Redesigning a minibinder for MarR

The target is the bacterial regulatory protein MarR: MNSNTKQTMRTFMALVERIANGKMSVLHVNSDGIDFYRGEIHMIKVIGDHPGISSSGIAHHFGITRGVVHKTLLKLEEKECVRKQPDPENASKHQLFLTSKGEAAYEAHEEYHNQHDSKLYAFLQSLNDDEAKAIQDFLNHARSMVEKHF

The starting minibinder is: MKKDFTEEELERIFDSYDPDSEEFKEKIRELIRKSRNKRVVLRLFRIYQYFFGDDDAEEILAAFYELQ

Predicted structure:
């Protein structure tokens, strides 16, 4: 195993260990004209990233209870940011989607993260197709490994 | 004094709170102090972080270590 491979794996495992040790702060954004609590922004993001996700899927994603998910969804429905659609495979379940208003909040939240992660995004944008493919392939393999350990 | 809360008990307790409120924040801290079940404490800590971030994480971690 060459020194570049050893160093890459060492760096990746250090990142995984830092995440697993529980000091990763979840960022929140209060946008002018629309006020969102921390839990509301997290929920907008997960629904935007996974259109059609269920409330139980959200609870699993965050490791929280369905009851607190339900309460937060009610707040977002009152703010007209989310909508429900019956699941065609199971009428007793609902798929969750952002409305146009929810999409606006999602975009504002993503822009905030882009401003703070601009160096990482600039690096990724500088890659050619082969380099980008190699990084994506590595991340897919690493995701499979992390899912087995977490 | 300490107890092993069930999922049903936790859901019933949570139902009476606005999860974005200071009252819920304090209730989660109280439940962590009263719980003897490490899995329940971890669940409560994840709920706390979801709504309130890492505020007072050292106090919560100290309570968790006392369950050894």
């Amino acid at each position: 195993m060459n020194s570049n491979t050893k160093q890459t794996m060492r760096t990746f495992m250090a990142l995984v260990e830092r995440i697993a040790n529980g000091k990763m702060s979840v960022l929140h954004v209060n946008s002018d004209g629309i006020d969102f609590y921390r839990g509301e922004i997290h929920m907008i993001k997960v629904i935007g990233d996974h259109p059609g996700i269920s409330s139980s899927g959200i609870a699993h994603h965050f490791g929280i209870t369905r009851g607190v998910v339900h309460k937060t969804l009610l707040k977002l429905e009152e703010k007209e940011c989310v909508r429900k659609q019956p699941d065609p495979e199971n009428a007793s379940k609902h798929q969750l989607f952002l409305t146009s208003k929810g999409e606006a909040a999602y975009e504002a939240h993503e822009e905030y993260h882009n401003q703070h992660d601009s160096k990482l995004y600039a690096f990724l944008q500088s890659l050619n197709d082969d380099e980008a493919k190699a990084i994506q392939d590595f991340l897919n393999h690493a995701r499979s490994m992390v899912e087995k350990h977490f | 004094m300490k107890k092993d809360f069930t999922e049903e008990e936790l859901e019933r307790i949570f139902d009476s709170y606005d999860p974005d409120s200071e009252e819920f924040k304090e209730k989660i801290r109280e439940l962590i102090r009263k719980s003897r079940n490490k899995r329940v404490v971890l669940r409560l800590f994840r709920i706390y972080q979801y709504f309130f971030g890492d505020d007072d994480a050292e106090e919560i971690l100290a309570a968790f270590y006392e369950l050894q």

Every structure, and every gain, loss or tie described here, comes from computation rather than measurement.

Round 1: what does Tyr17Thr/Ile47Gln/Tyr50Phe do to the starting design?

Result: it is predicted to bind far more weakly, with no reliable placement on MarR. In the starting binder, loop residue Tyr17 hydrogen-bonds through its backbone to the target's Lys71. On binder helix 3, Ile47 rests against MarR's Ile64, while Tyr50 lies against Gly39, His42, Phe62 and Ile64 and hydrogen-bonds to the Gly39 backbone. Losing Tyr50's hydroxyl or making position 47 polar could each disturb this patch.

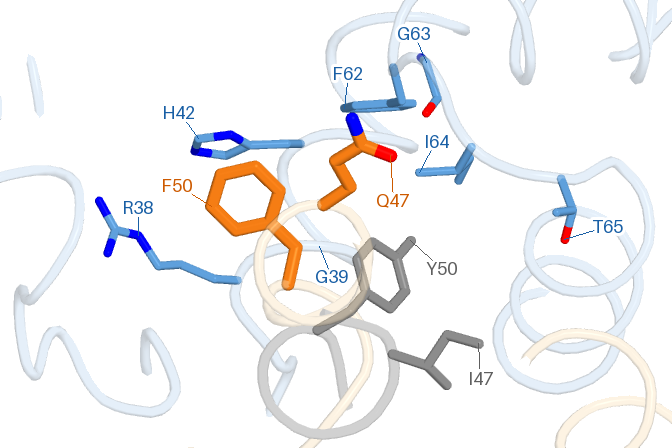
Tyr50Phe and Ile47Gln near MarR's Gly39, His42, Phe62 and Ile64, with old side chains gray, new ones orange and target residues blue. Dashes in these pictures mark polar contacts in a single prediction; some don't hold up in repeat predictions, and the text doesn't count them.

Round 2: how does Asp18His/Phe51Ala fare?

Result: the pair is expected to reduce affinity sharply, and no dependable complex emerges. The binder's Asp18 forms a salt bridge with the target's Lys75, and Phe51 covers the target's Gly39 and Val68. Histidine removes the negative charge and alanine removes the ring, so either could be responsible.

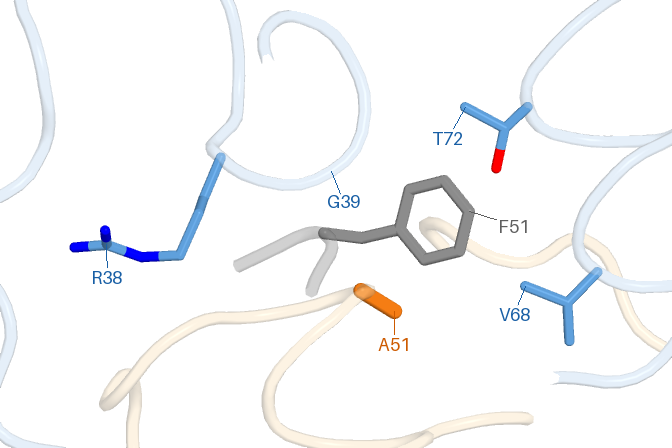
Phe51Ala beside the target's Gly39, Val68 and Thr72.

Round 3: what about Pro19Asp/Asp20Met/Tyr50Trp?

Result: much weaker binding is predicted, again without a trustworthy pose. In the binder's loop, Pro19 leans on MarR's Lys71, and Asp20 touches Tyr37 and pairs with Lys75. The edits give up proline's rigidity and that charge pair, while putting a larger ring at position 50.

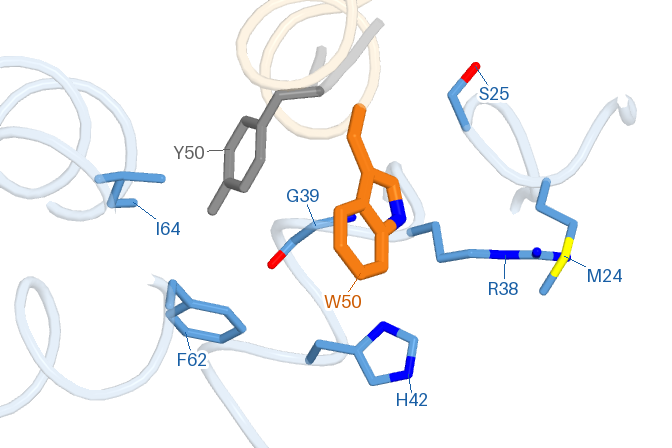
Tyr50Trp with the target's Arg38, Gly39, His42 and Phe62.

Round 4: what follows from Asp20Asn/Tyr65Glu?

Result: predicted affinity is essentially unchanged, so the starting design stays. Asn20 keeps the contact with the target's Tyr37. The salt bridges from binder positions 18 and 20 to Lys75 disappear, but so does the repulsion between Asp20 and the target's Glu40, which may compensate. Position 65, on binder helix 4, has no lasting contact either way.

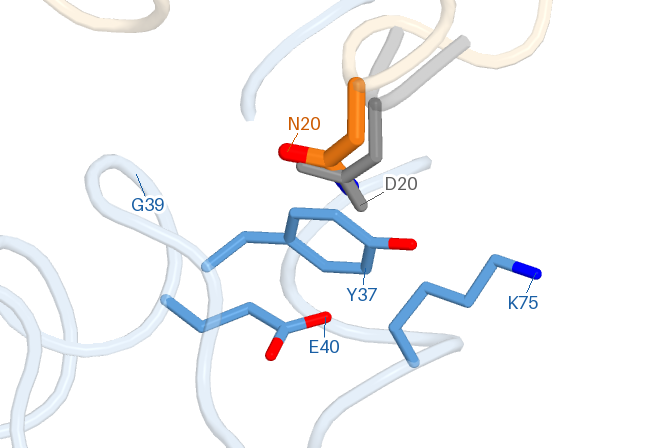
Asp20Asn among the target's Tyr37, Glu40 and Lys75.

Round 5: what happens with Glu7Leu/Asp20Ser?

Result: a large drop in affinity is expected, and the binder finds no convincing position. Glu7, on binder helix 1, only grazes MarR's Thr65 at this stage. Serine lacks the charge of Asp20, but so did asparagine, so its shorter reach or the new leucine may matter more.

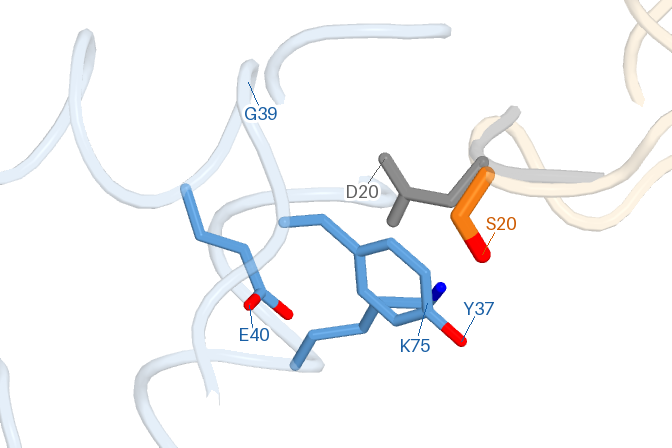
Asp20Ser laid onto the earlier design's pose, near the target's Tyr37, Glu40 and Lys75.

Round 6: what is the effect of Glu11Asp/Asp54Gly/Asp55Gln?

Result: the variant is predicted to bind more tightly and becomes the best design so far. On binder helix 1, Asp11 retains glutamate's contact with the target's Thr65 and its hydrogen bond to the Gly67 backbone. It also hydrogen-bonds to Thr65 and sits against Gly67, suggesting that a shorter acid fits this spot well.

In the loop after binder helix 3, Gly54 skims MarR and Gln55 gains a backbone-to-backbone hydrogen bond with its Ala20. The binder's Leu42 and Phe64 also reach the target's Phe150, and Phe64 touches His149. All three edits carry forward, though their separate contributions are unknown.

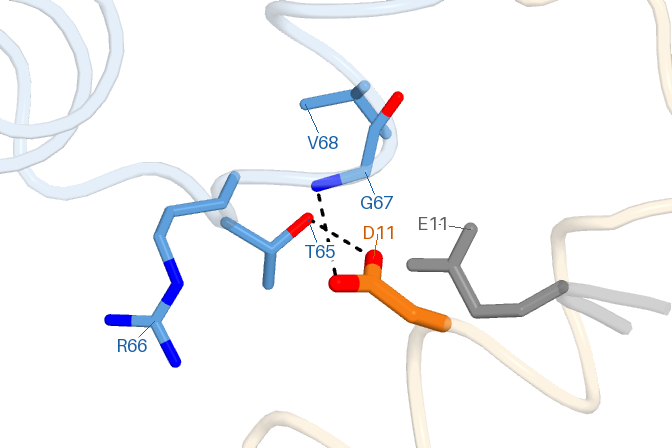
Glu11Asp beside the target's Thr65, Arg66, Gly67 and Val68.

Round 7: how does Leu10His/Leu42Ser compare with the best design so far?

Result: it is expected to reduce affinity greatly, leaving no credible complex. The binder's Leu42 had been resting on MarR's Phe150, whereas Leu10 had no persistent target contact. Replacing two helical leucines with polar residues might weaken the binder's own fold as well as its interface.

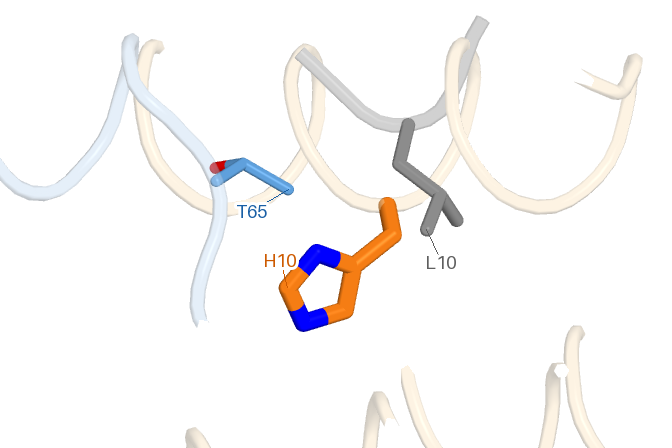
Leu10His laid onto the earlier design's pose, near the target's Thr65.

Round 8: what comes of Arg46Asn/Phe64Leu/Tyr65Phe?

Result: no real change in affinity is predicted, and the edits are not kept. Asn46, on binder helix 3, stays against the target's Gly63 and adds a hydrogen bond to its backbone. The binder's Leu64 and Leu42 no longer rest on MarR's C-terminal end, and Phe65 only brushes it. Those contacts may be dispensable, or the new hydrogen bond may offset their loss.

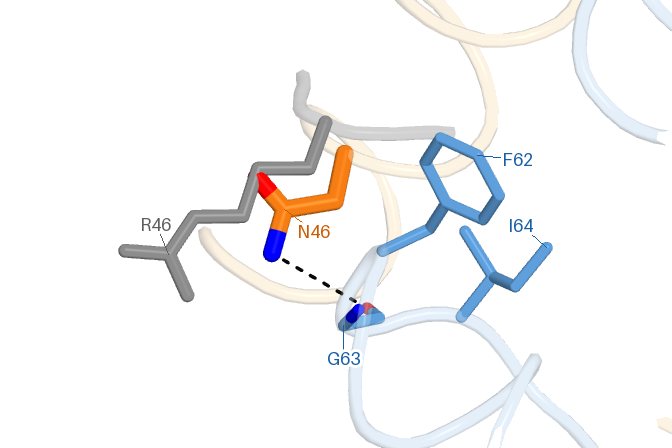
Arg46Asn next to the target's Phe62, Gly63 and Ile64.

Round 9: where does Glu7Leu/Asp20Glu/Arg46Met lead?

Result: this variant is predicted to bind more weakly. In the best design so far, Glu7 touches MarR's Thr65 and holds Arg66 through a salt bridge and a hydrogen bond to its backbone, all of which leucine gives up. The binder's Glu20 keeps Tyr37 but trades the Lys75 salt bridge for a hydrogen bond to the target's Gly39 backbone. Met46 still meets Gly63, while the binder's contacts with Phe150 vanish. The lost charge pairs are a plausible cause.

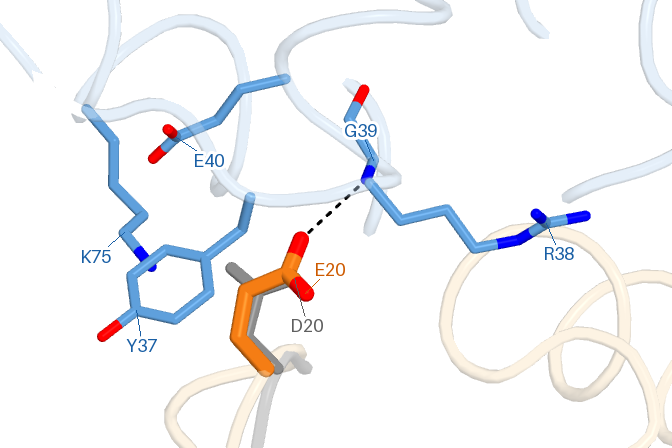
Asp20Glu with the target's Tyr37, Gly39, Glu40 and Lys75.

Round 10: what does Lys25Arg/Ala63Ile do?

Result: the pair is expected to enhance affinity, and both edits join the best design so far. Neither position, on binder helices 2 and 4 respectively, holds a stable contact with MarR before or after. The contacts do not explain the gain, although an effect on the binder's own packing is conceivable.

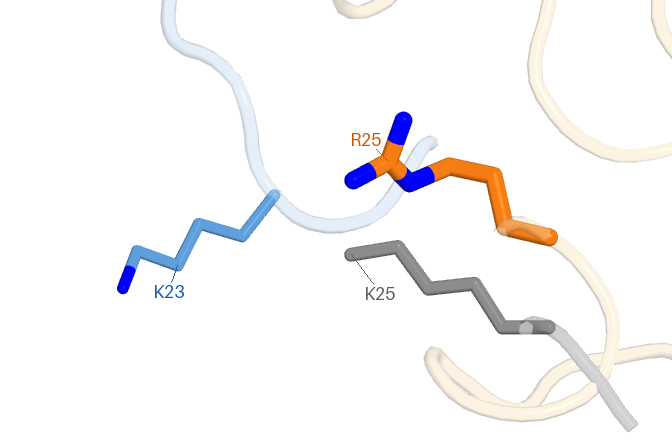
Lys25Arg shown with the target's Lys23.

Round 11: what about Phe14Leu/Tyr50Leu?

Result: far weaker binding is predicted. Phe14, on binder helix 1, lies against the target's Val68, which leucine scarcely reaches. Leu50 still meets MarR's His42, Phe62 and Ile64 but loses Gly39, including the hydrogen bond. The binder's Glu7 also lets go of Thr65 and Arg66, while Asp15 takes up Thr65. The smaller side chains seem to leave helix 1 seated differently.

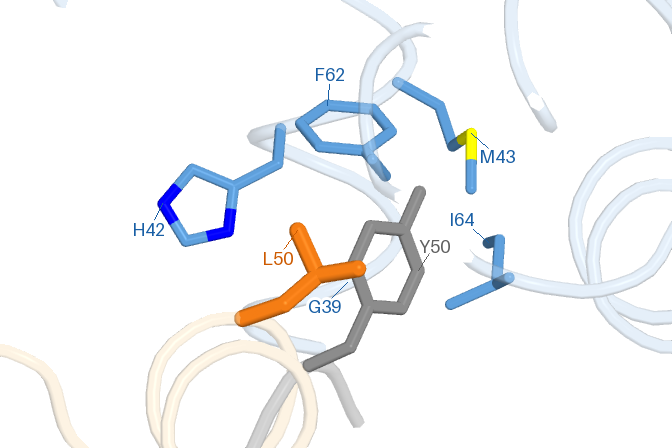
Tyr50Leu among the target's Gly39, His42, Phe62 and Ile64.

Round 12: how does Asp20Phe/Arg46Met fare?

Result: it is expected to reduce affinity substantially. The binder's Phe20 lies against MarR's Tyr37, Glu40 and Lys75 but cannot form a salt bridge, and a nonpolar ring is probably a poor neighbor for those charges. Met46 preserves the contact with the target's Gly63, while the binder's Phe51 slips off Gly39.

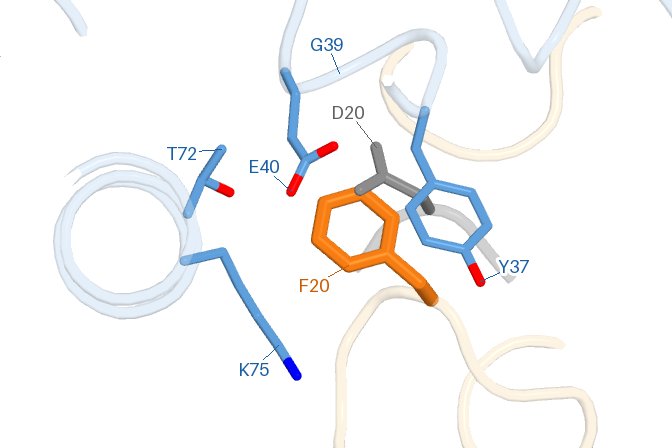
Asp20Phe beside the target's Tyr37, Glu40 and Lys75.

Round 13: what happens with Arg43Gln/Phe52Trp?

Result: the design is predicted to bind more weakly. Both positions are on binder helix 3 and touch MarR only lightly, before and after: 43 near its Gly63 and Thr65, and 52 near its Arg38. The interface changes offer no clear reason for the decline.

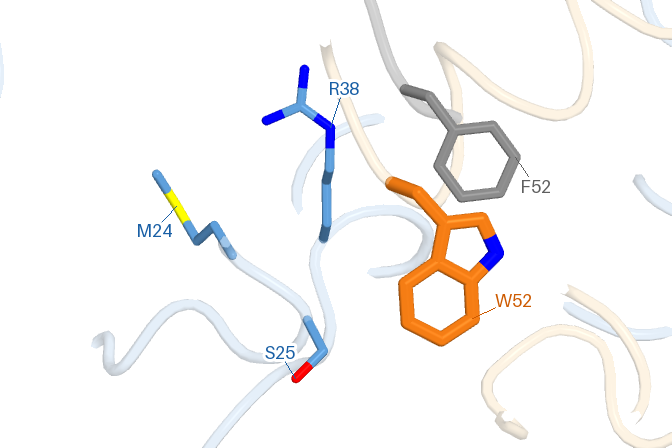
Phe52Trp near the target's Met24, Ser25 and Arg38.

Round 14: what is the effect of Glu7Pro/Tyr50Glu/Phe51Tyr?

Result: lower affinity is expected. The binder's Glu50 hydrogen-bonds to MarR's His42 and touches Phe62, but abandons Gly39 and Ile64. Tyr51 keeps the contacts phenylalanine made and adds a hydrogen bond to the target's Thr72. With proline at position 7, the salt bridges from binder positions 7 and 8 to Arg66 are gone. These losses may hide any benefit from Tyr51.

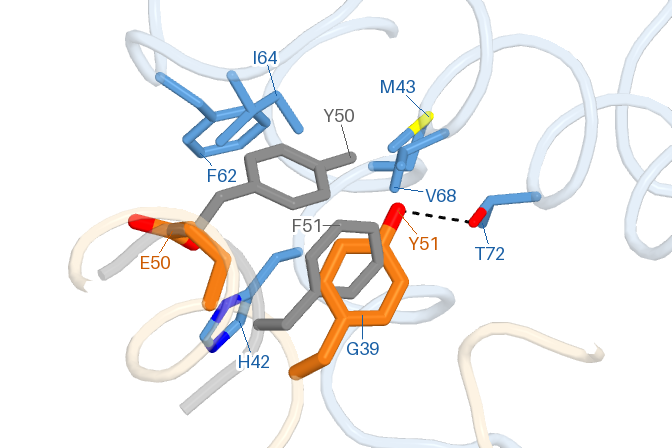
Tyr50Glu and Phe51Tyr with the target's Gly39, His42, Phe62, Val68 and Thr72.

Round 15: what follows from Phe14Leu/Phe51Trp/Gly54Ala?

Result: weaker binding is predicted. The pose shifts, and the binder's Trp51 leaves MarR's Val68 to spread over Gly39, Met43, Phe62, Ile64 and Thr72. Leu14 moves from Val68 to Thr65, and Ala54 has no lasting contact. As in round 11, which shared Phe14Leu, the binder's Glu7 releases Arg66 and Asp15 takes up Thr65, hinting that Phe14 helps position helix 1.

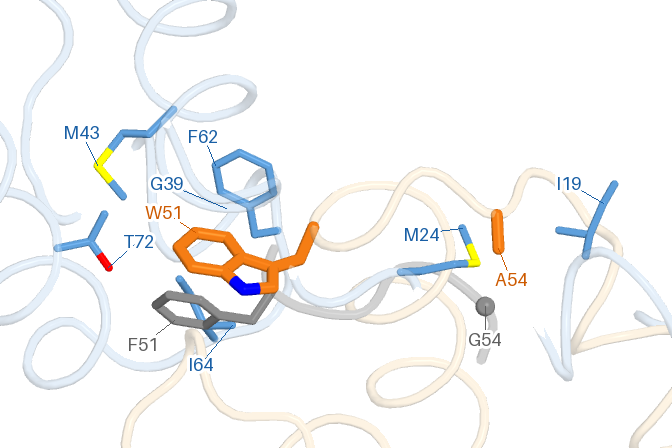
Phe51Trp and Gly54Ala with the target's Ile19, Gly39, Met43, Phe62 and Thr72.

Round 16: what does Tyr17Glu/Tyr50Trp do?

Result: it is predicted to bind much more weakly, with no reliable pose. The binder's Tyr17 bonds to MarR's Lys71 through its backbone, so its ring may serve mainly to shape the loop. Tryptophan may be too bulky for Tyr50's site between the target's Gly39, His42 and Phe62, though neither edit is tested alone.

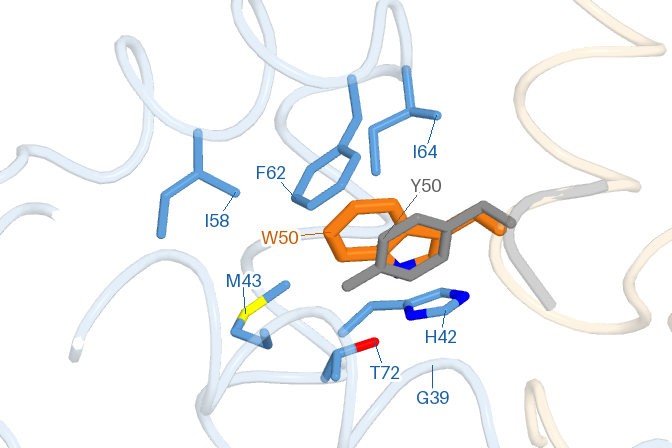
Tyr50Trp laid onto the earlier design's pose, among the target's Gly39, His42, Phe62 and Ile64.

The best design overall comes from round 10 and carries Glu11Asp/Lys25Arg/Asp54Gly/Asp55Gln/Ala63Ile. It is predicted to bind far more tightly than the start, with a confidently modelled interface.

Its sequence is: MKKDFTEEELDRIFDSYDPDSEEFREKIRELIRKSRNKRVVLRLFRIYQYFFGGQDAEEILAIFYELQ

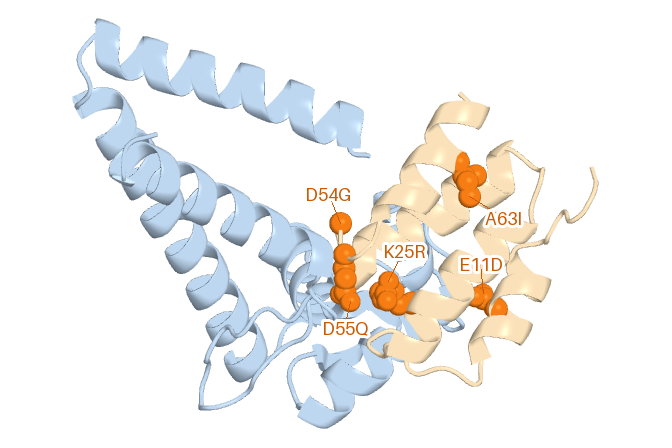
The whole final complex, with MarR pale blue, the binder pale orange and side chains that differ from the start as orange spheres.

The predictions favor a nonpolar center on binder helix 3: Ile47 against MarR's Ile64, Phe51 over Gly39 and Val68, and Tyr50 against His42, Phe62 and Ile64 while hydrogen-bonding to Gly39. Every variant replacing Tyr50 or Phe51 is expected to bind more weakly, though each carries other edits too.

Around that center, they favor acids facing the target's basic and polar residues: Glu7 and Glu8 at Arg66, the short Asp11 at Thr65 and Gly67, and Asp18 and Asp20 at Lys75. Asparagine appears tolerable at binder positions 20 and 46. They also favor keeping Phe14 on the target's Val68, and Tyr17 and Pro19 in the loop beside its Lys71.

The changes to avoid, on these predictions, are resizing the central aromatic residues, putting nonpolar side chains at binder positions 7 or 20, and making Leu10 and Leu42 polar together.